Reshaping a nanobody against a YciI family protein

A lone phenylalanine stands out on the surface considered here, set in a helix among aliphatic, charged and tyrosine side chains. The target is a YciI family protein from Pseudomonadota, possibly just one domain of it, and the binder is a nanobody of 124 residues. Nothing here is measured: every structure and every outcome is a computed prediction.

Target sequence: MFVVNLSYKKPISEIEKQIEAHRAFLDIYYKGGYFLASGAKNPRNGSIILVNSKIKRDTLEKILLEDPFSIEGIADYEIIEFVPSKYAAILADSI

Starting nanobody: QVQLQQSGGGLVQAGGSLRLSCAASGRTDDTYIVGWFRQAPGKEREFVGGIRLIDSATTYADSVRGRFTISRDDAKATVYLQMNSLKPEDTAVYYCATLSPYTTGNRLRPKMIWGQGTQVTVSS

In silico complex, binder last:
């Protein structure tokens, strides 16, 4: 699985200009069954995308280049890979 | 690594049309984005428009919206910039570009891969 940690490099006003396009990007990969959850951090200095294990790291790196936040230089991306050794039963088919 | 080869361009009168091509080789799947940029002499390079290859969604700079259209031909791994109603202000070197994934540790560090550029000159 992956945790994608976005850290904003631009003011919130620049982020808001691209938020709808960013959400449309996320929807593509929610529909494909690759993205499990995403949301703003608290404080809102970035966001998190939770990605299942069905996708390879190199494929995820390419997918993230399609994000309007990547194209416009709004965020830095950190990709943290982990193997879930424990998980809630409800997540068993999603991870 | 993906490589971009540009073609098209040239001299055209105001009100005319040109079509630029950007052909990809190497890695050519549809997970990439292609952008068009232009640079007039003495000016900074500016964004013209782009296409997301997964769904063909396009965006355009306000200065070209309604006059320029980006399209693709997947069989040829080629992206096009159709330029209509050309103005002298559109005179520039036009570049296509894509992002190549690159990482340092866990951090994604995308690199821009540029085409060689093509001159577009619009005479009044």
């Amino acid at each position: 699985m992956f945790v994608v940690n976005l850290s904003y490099k631009k003011p919130i006003s620049e982020i808001e200009k691209q938020i709808e396009a960013h959400r449309a990007f996320l929807d593509i990969y929610y529909k494909g069954g690759y993205f499990l959850a995403s949301g703003a951090k608290n404080p809102r200095n970035g966001s998190i995308i939770l990605v299942n294990s069905k996708i390879k790291r190199d494929t995820l790196e390419k997918i993230l280049l399609e994000d309007p936040f990547s194209i416009e230089g709004i965020a830095d991306y950190e990709i943290i890979e982990f193997v879930p050794s424990k998980y809630a039963a409800i997540l068993a088919d999603s991870i | 690594q993906v490589q971009l080869q540009q073609s098209g361009g040239g001299l055209v009168q105001a009100g005319g049309s040109l079509r630029l091509s950007c052909a990809a080789s190497g890695r050519t799947d549809d997970t990439y984005i292609v952008g068009w940029f232009r640079q007039a002499p003495g000016k900074e390079r500016e964004f013209v428009g782009g296409i997301r290859l997964i769904d063909s969604a396009t965006t355009y700079a306000d200065s070209v919206r309604g006059r320029f259209t980006i399209s693709r031909d997947d069989a040829k791994a080629t992206v096009y910039l159709q330029m209509n109603s050309l103005k002298p202000e559109d005179t520039a070197v036009y570049y296509c570009a894509t992002l190549s994934p690159y990482t340092t540790g866990n951090r994604l560090r995308p690199k821009m891969i540029w085409g060689q550029g093509t001159q577009v000159t619009v005479s009044s």

Numbering runs sequentially along each chain and follows no antibody scheme, which makes that phenylalanine target F25. Each variant is built on the incumbent, the best design so far, and judged against it. The first incumbent is the starting nanobody, which has no reliable predicted position on the target.

1. When R107S, in the binder's CDR3 loop, is modeled, the complex with the target is destabilized. The replacement trades a long, positive side chain for a short, neutral one. Neither design can be placed with confidence, so contacts cannot explain the decline. R107 stays.

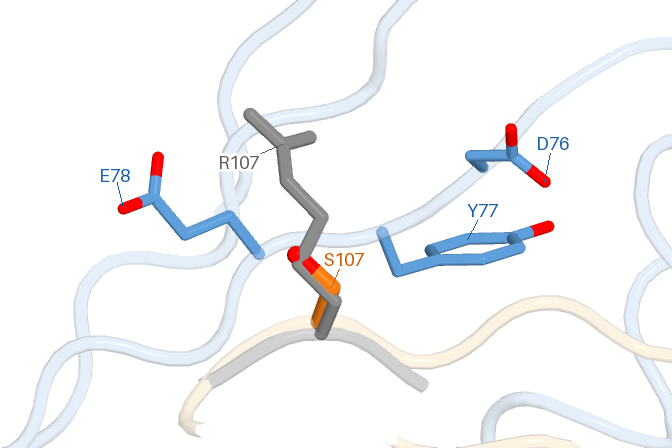
Binder R107S beside target D76, Y77 and E78, with the old side chain in gray, the new one in orange and the target's residues in blue. Each close-up shows one of several predicted models, with close polar atoms joined by dashes; a bond that most other predictions lack is treated as absent in the text.

2. Pairing T31R in CDR1 with N106R in CDR3 is predicted to disfavor binding. Both replacements put a bulky cation where a small polar residue sits. The binder still finds no settled position, and the effects of the two cannot be separated. The starting nanobody remains the incumbent.

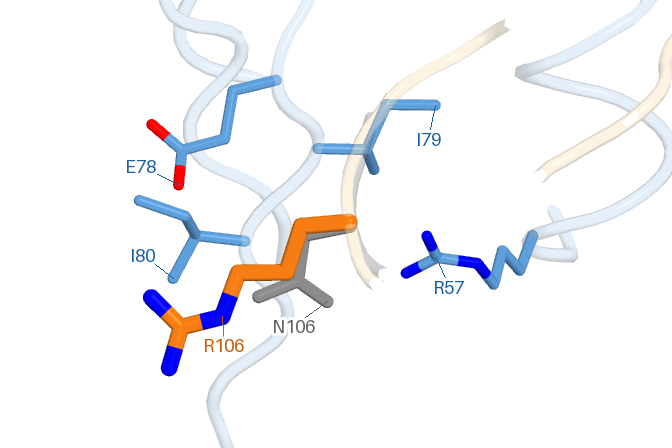
Binder N106R with target R57, E78, I79 and I80.

3. The R52E variant's predicted engagement with the target fades. This replacement reverses a charge in CDR2, but the arrangement of the complex is uncertain before and after, so no particular interaction can be blamed. R52 is kept.

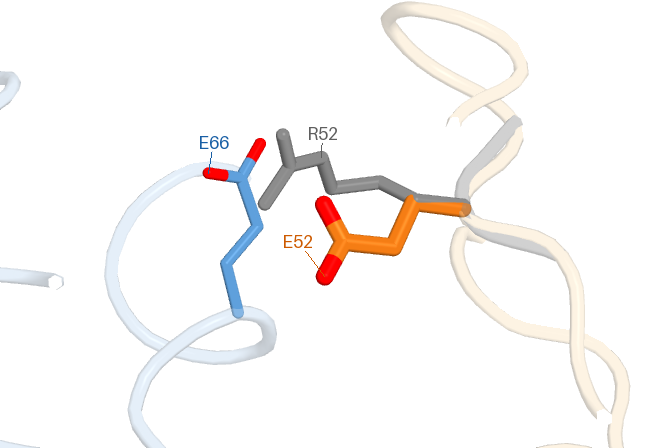
Binder R52E near target E66, with the old binder laid onto the new pose.

4. Think of I33V as a large upgrade to predicted binding. Shortening this CDR1 side chain by one carbon gives the binder a well-defined position for the first time, with V33 resting against target I71. Valine keeps the hydrophobic, branched character of isoleucine, so a reasonable inference is that it suits the same surroundings while fitting a tighter space. This variant becomes the incumbent.

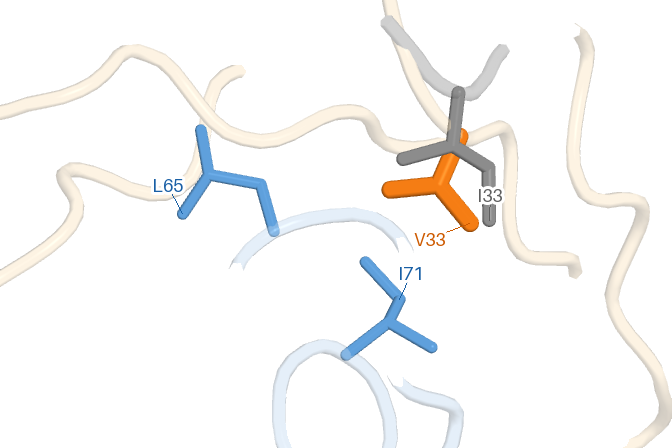
Binder I33V with target L65 and I71.

5. With T103S, modeled binding improves over the incumbent. In CDR3, T103 both hydrogen-bonds to target E61 and presses against it; serine keeps the bond and gives up the packing. Further along the loop, binder N106 gains contact with target I79. The hydroxyl appears to be the useful part, and shedding the methyl group may let the loop settle better. T103S is carried forward alongside I33V.

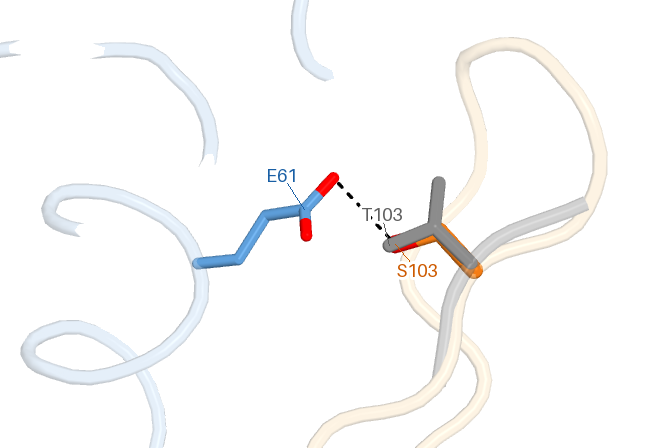
Binder T103S with target E61.

6. When L99F is modeled, the complex is strongly destabilized. In the incumbent, L99 of CDR3 nestles against target L65, S70 and I71, a largely nonpolar patch in the helical part of the site. With phenylalanine there, the binder loses its defined position. The broad, rigid ring probably cannot fit where leucine does, and L99 stays.

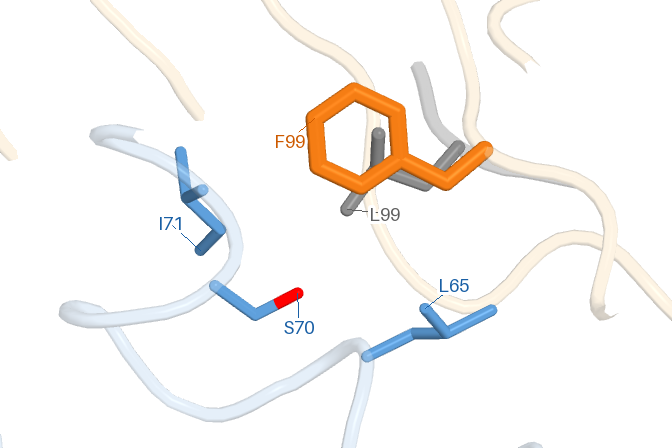
Binder L99F with target L65, S70 and I71.

7. I54E, within the binder's CDR2, is predicted to disfavor binding heavily. I54 lies against target I28 and E66, whereas the glutamate variant cannot be placed reliably. A carboxylate is a poor partner for a hydrocarbon side chain and would repel another glutamate, and either mismatch could account for the loss. The incumbent stands.

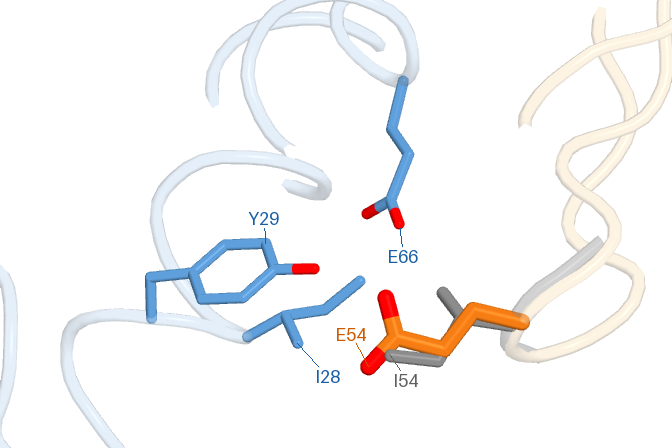
Binder I54E with target I28, Y29 and E66, the variant being laid onto the earlier design's pose.

8. With G35M and L99Q together, predicted engagement with the target fades sharply. G35 of CDR1 only grazes target I71, while L99 sits against target L65, S70 and I71; after the replacements, no dependable complex emerges. Methionine may crowd a spot that had no side chain, and glutamine may bury a polar amide, but this variant cannot apportion the blame. Both are dropped.

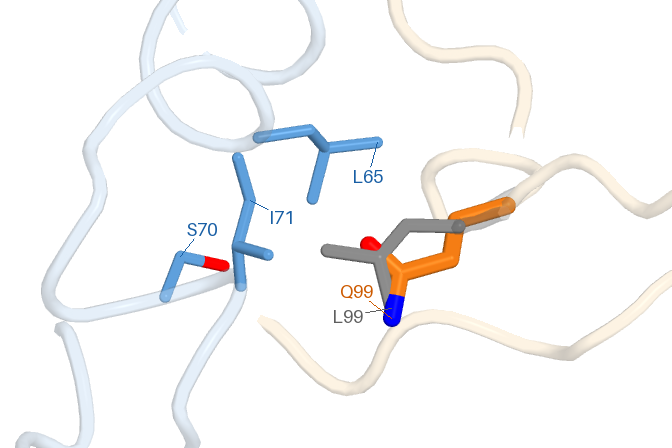
Binder L99Q with target L65, S70 and I71.

9. Think of L99I as a severe downgrade to predicted binding. Leucine's packing against target L65, S70 and I71 gives way to an uncertain placement, although isoleucine has the same atoms and is similarly hydrophobic. Its branch lies one carbon closer to the backbone, which suggests that this position is sensitive to shape as well as to size and polarity. L99 is retained.

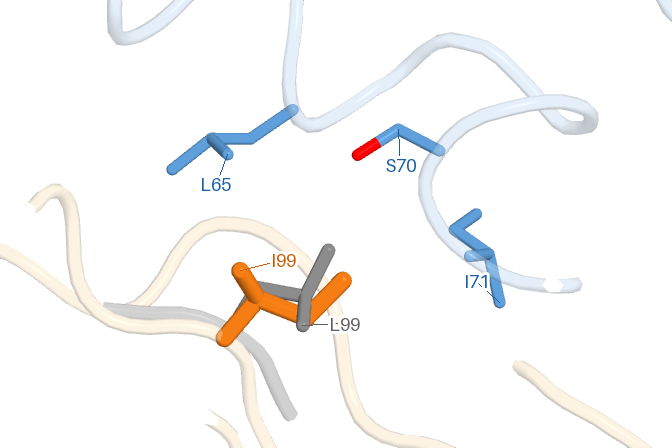
Binder L99I with target L65, S70 and I71.

10. With N106V, computed binding holds about steady against the incumbent. Either residue touches target I79 and forms a backbone-to-backbone hydrogen bond with it, an interaction that needs no side-chain atoms. Valine also leans on target E78, while binder G105 gains a backbone hydrogen bond to target R57 and binder R107 a salt bridge to target E78. These additions bring no clear benefit, a reminder that more contacts need not mean a better design. N106 stays.

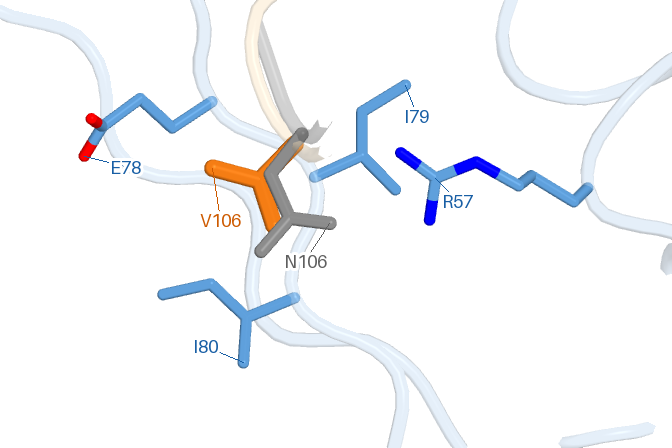
Binder N106V with target R57, E78, I79 and I80.

11. When Y32L is modeled, the stability of the complex is essentially unaffected. The CDR1 tyrosine lies across target K62 and L65, and the smaller leucine reaches only K62. Binder L108 picks up contact with target L65, while binder I54 loses touch with target E66. These shifts may offset one another, and the aromatic ring seems dispensable. With no clear gain, the incumbent keeps Y32.

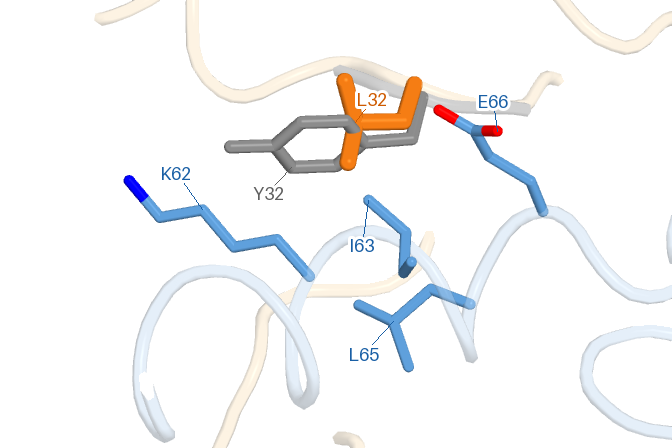
Binder Y32L with target K62, I63, L65 and E66.

12. V34T, within CDR1, is predicted to disfavor binding strongly. V34 makes only glancing contact with target I71, yet exchanging one of its methyl groups for a hydroxyl leaves the binder without a trustworthy position. Direct contacts do not explain so large an effect. Valine may support the binder's own core and the neighboring V33, a job that a polar group would do poorly. V34 is kept.

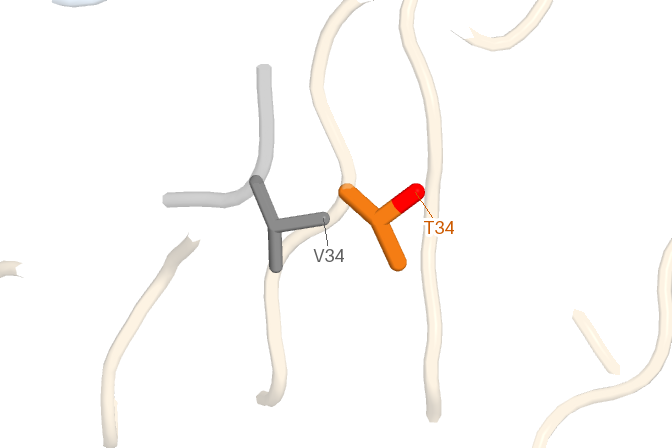
Binder V34T, with no target residue close enough to be drawn.

13. The L108D variant's expected engagement with the target falls steeply. L108 of CDR3 fits against target E61, L64 and Y77, and its backbone hydrogen-bonds to that of Y77. With aspartate, no convincing arrangement remains. The likely reason is that a short, negative side chain both gives up hydrophobic packing and brings a like charge toward target E61. L108 stays.

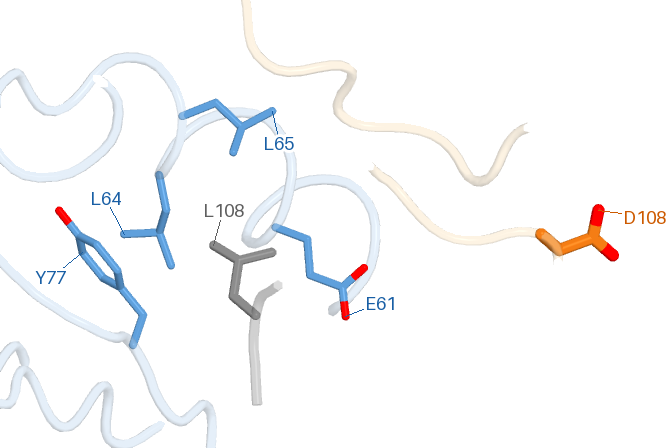
Binder L108D with target E61, L64, L65 and Y77, the variant being laid onto the earlier design's pose.

14. Think of S103G as a major downgrade to predicted binding. Glycine removes the hydroxyl that bonds to target E61, and the complex becomes ill defined. Threonine and serine both offer that group and both support a defined complex, so the hydrogen bond probably matters, although glycine could also make CDR3 too flexible. S103 remains in the incumbent.

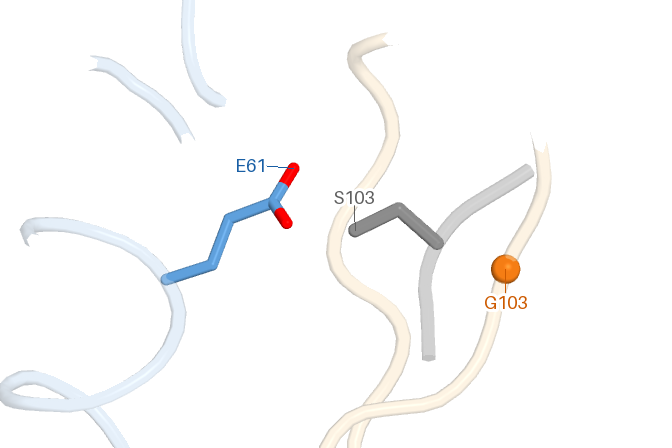
Binder S103G with target E61, the variant being laid onto the earlier design's pose.

15. With L99V, modeled binding deteriorates greatly against the incumbent. Here the binder can still be placed: valine touches target L65 and I71 but no longer reaches S70. Binder P101 loses its packing with target K62, as does binder N106 with target I79. A new hydrogen bond from N106 to target E78 does not compensate, nor do new contacts of binder L108 with target L65 and binder R109 with target D76. The shorter side chain seems to shift CDR3 into a poorer fit, and L99 stays.

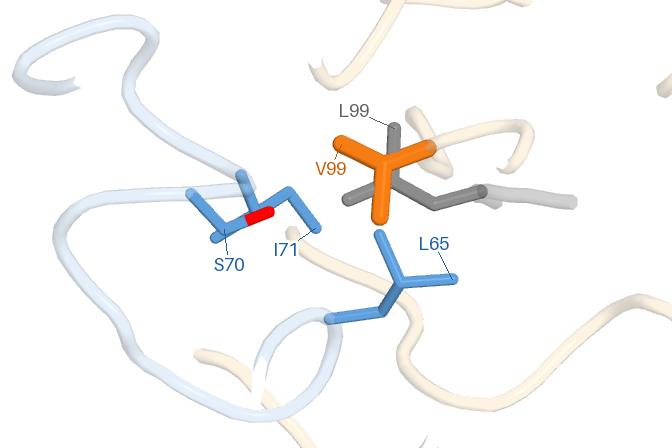
Binder L99V with target L65, S70 and I71.

16. When T31I and Y32R are modeled together, the complex is stabilized. Position 31 of CDR1 makes no lasting contact with the target as either residue. At position 32, arginine keeps the contact with target K62, leaves target L65, and lies against target E66, forming a salt bridge with it. Binder I54 meanwhile loses its contact with that glutamate. The charge pair is the most plausible source of the gain, but neither replacement is tested alone. Both enter the new incumbent.

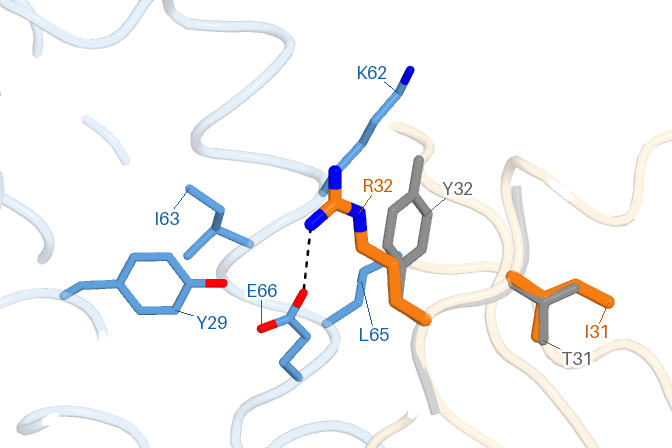
Binder Y32R and T31I with target Y29, K62, I63, L65 and E66.

17. Combining R32D in CDR1 with R52K in CDR2 is predicted to disfavor binding severely. In the incumbent, R32 touches target K62 and pairs with target E66, while R52 rests against target F25, I28 and E66. The variant has no reliable placement. Aspartate would turn attraction to E66 into repulsion, and lysine, though still positive, lacks arginine's flat guanidinium group for packing. Either or both could be responsible, and the arginines stay.

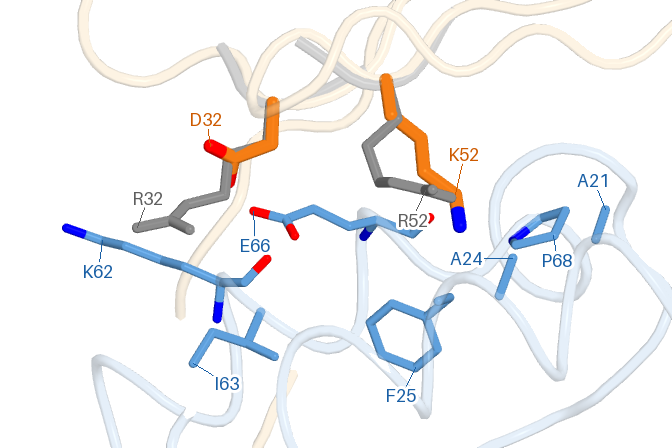
Binder R52K and R32D with target residues including F25, K62 and E66, the variant being laid onto the earlier design's pose.

18. With L99P and N106P together, predicted engagement with the target drops far below the incumbent's. P99 retains contact with target L65 but loses S70 and I71. P106 keeps the backbone hydrogen bond with target I79, while its packing moves from I79 to E78. Binder F37 also comes away from target I71. Binder I54 gains contact with target I28, binder P101 with target E61, and the binder's G105 backbone bonds to target R57, without rescuing the variant. Weaker packing around target I71 is a plausible cause, though either proline could distort CDR3. Neither is kept.

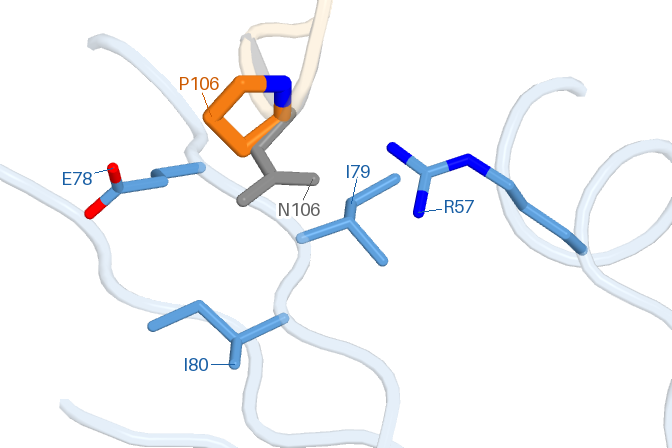
Binder N106P with target R57, E78, I79 and I80.

The best design overall is variant 16, which carries T31I, Y32R, I33V and T103S. It is predicted to bind far better than the starting nanobody, and its interface is modeled with confidence.

Final nanobody: QVQLQQSGGGLVQAGGSLRLSCAASGRTDDIRVVGWFRQAPGKEREFVGGIRLIDSATTYADSVRGRFTISRDDAKATVYLQMNSLKPEDTAVYYCATLSPYSTGNRLRPKMIWGQGTQVTVSS

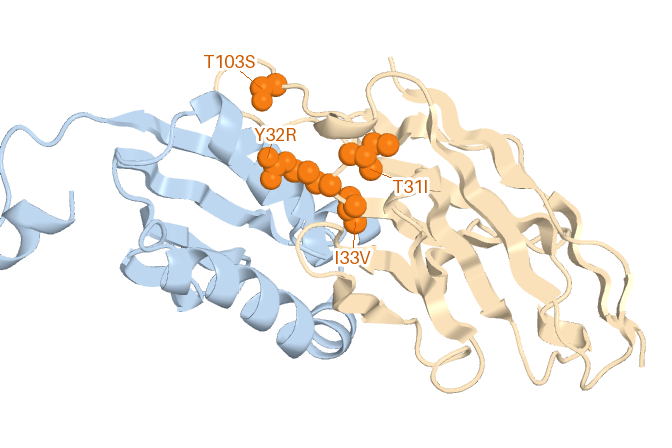
The whole final complex, with the target in pale blue, the binder in pale orange and the side chains that differ from the start as orange spheres.

The predictions favor, first, a closely fitted hydrophobic cover for target L65 and I71. Binder L99 touches both, with V33 and framework F37 joining it at I71, and P101 and P110 at L65. Shape appears decisive: position 33 prefers valine to isoleucine, and position 99 prefers leucine by a wide margin to phenylalanine, isoleucine or valine. Nearby, position 34 does much better as valine than as threonine, despite hardly meeting the target.

They also favor a CDR3 that follows the target's strand, with binder N106 and L108 making backbone hydrogen bonds to target I79 and Y77. Position 106 accepts asparagine or valine, whereas position 108 strongly prefers hydrophobic leucine to aspartate. Position 103 is best served by a small hydroxyl side chain directed at target E61, with serine ahead of threonine and far ahead of glycine.

Around the charged residues of the helices, the favored design offers complementary partners. Binder D30 pairs with target K62 and binder R32 with target E66, while binder R52 lies across target F25, I28 and E66. Framework F47 rests on target E72, though it and D30 are never varied. The models argue against acidic side chains at binder positions 52, 54 and 108, and probably 32, against removing the hydroxyl at 103, and against assuming that a conservative replacement is harmless near target I71.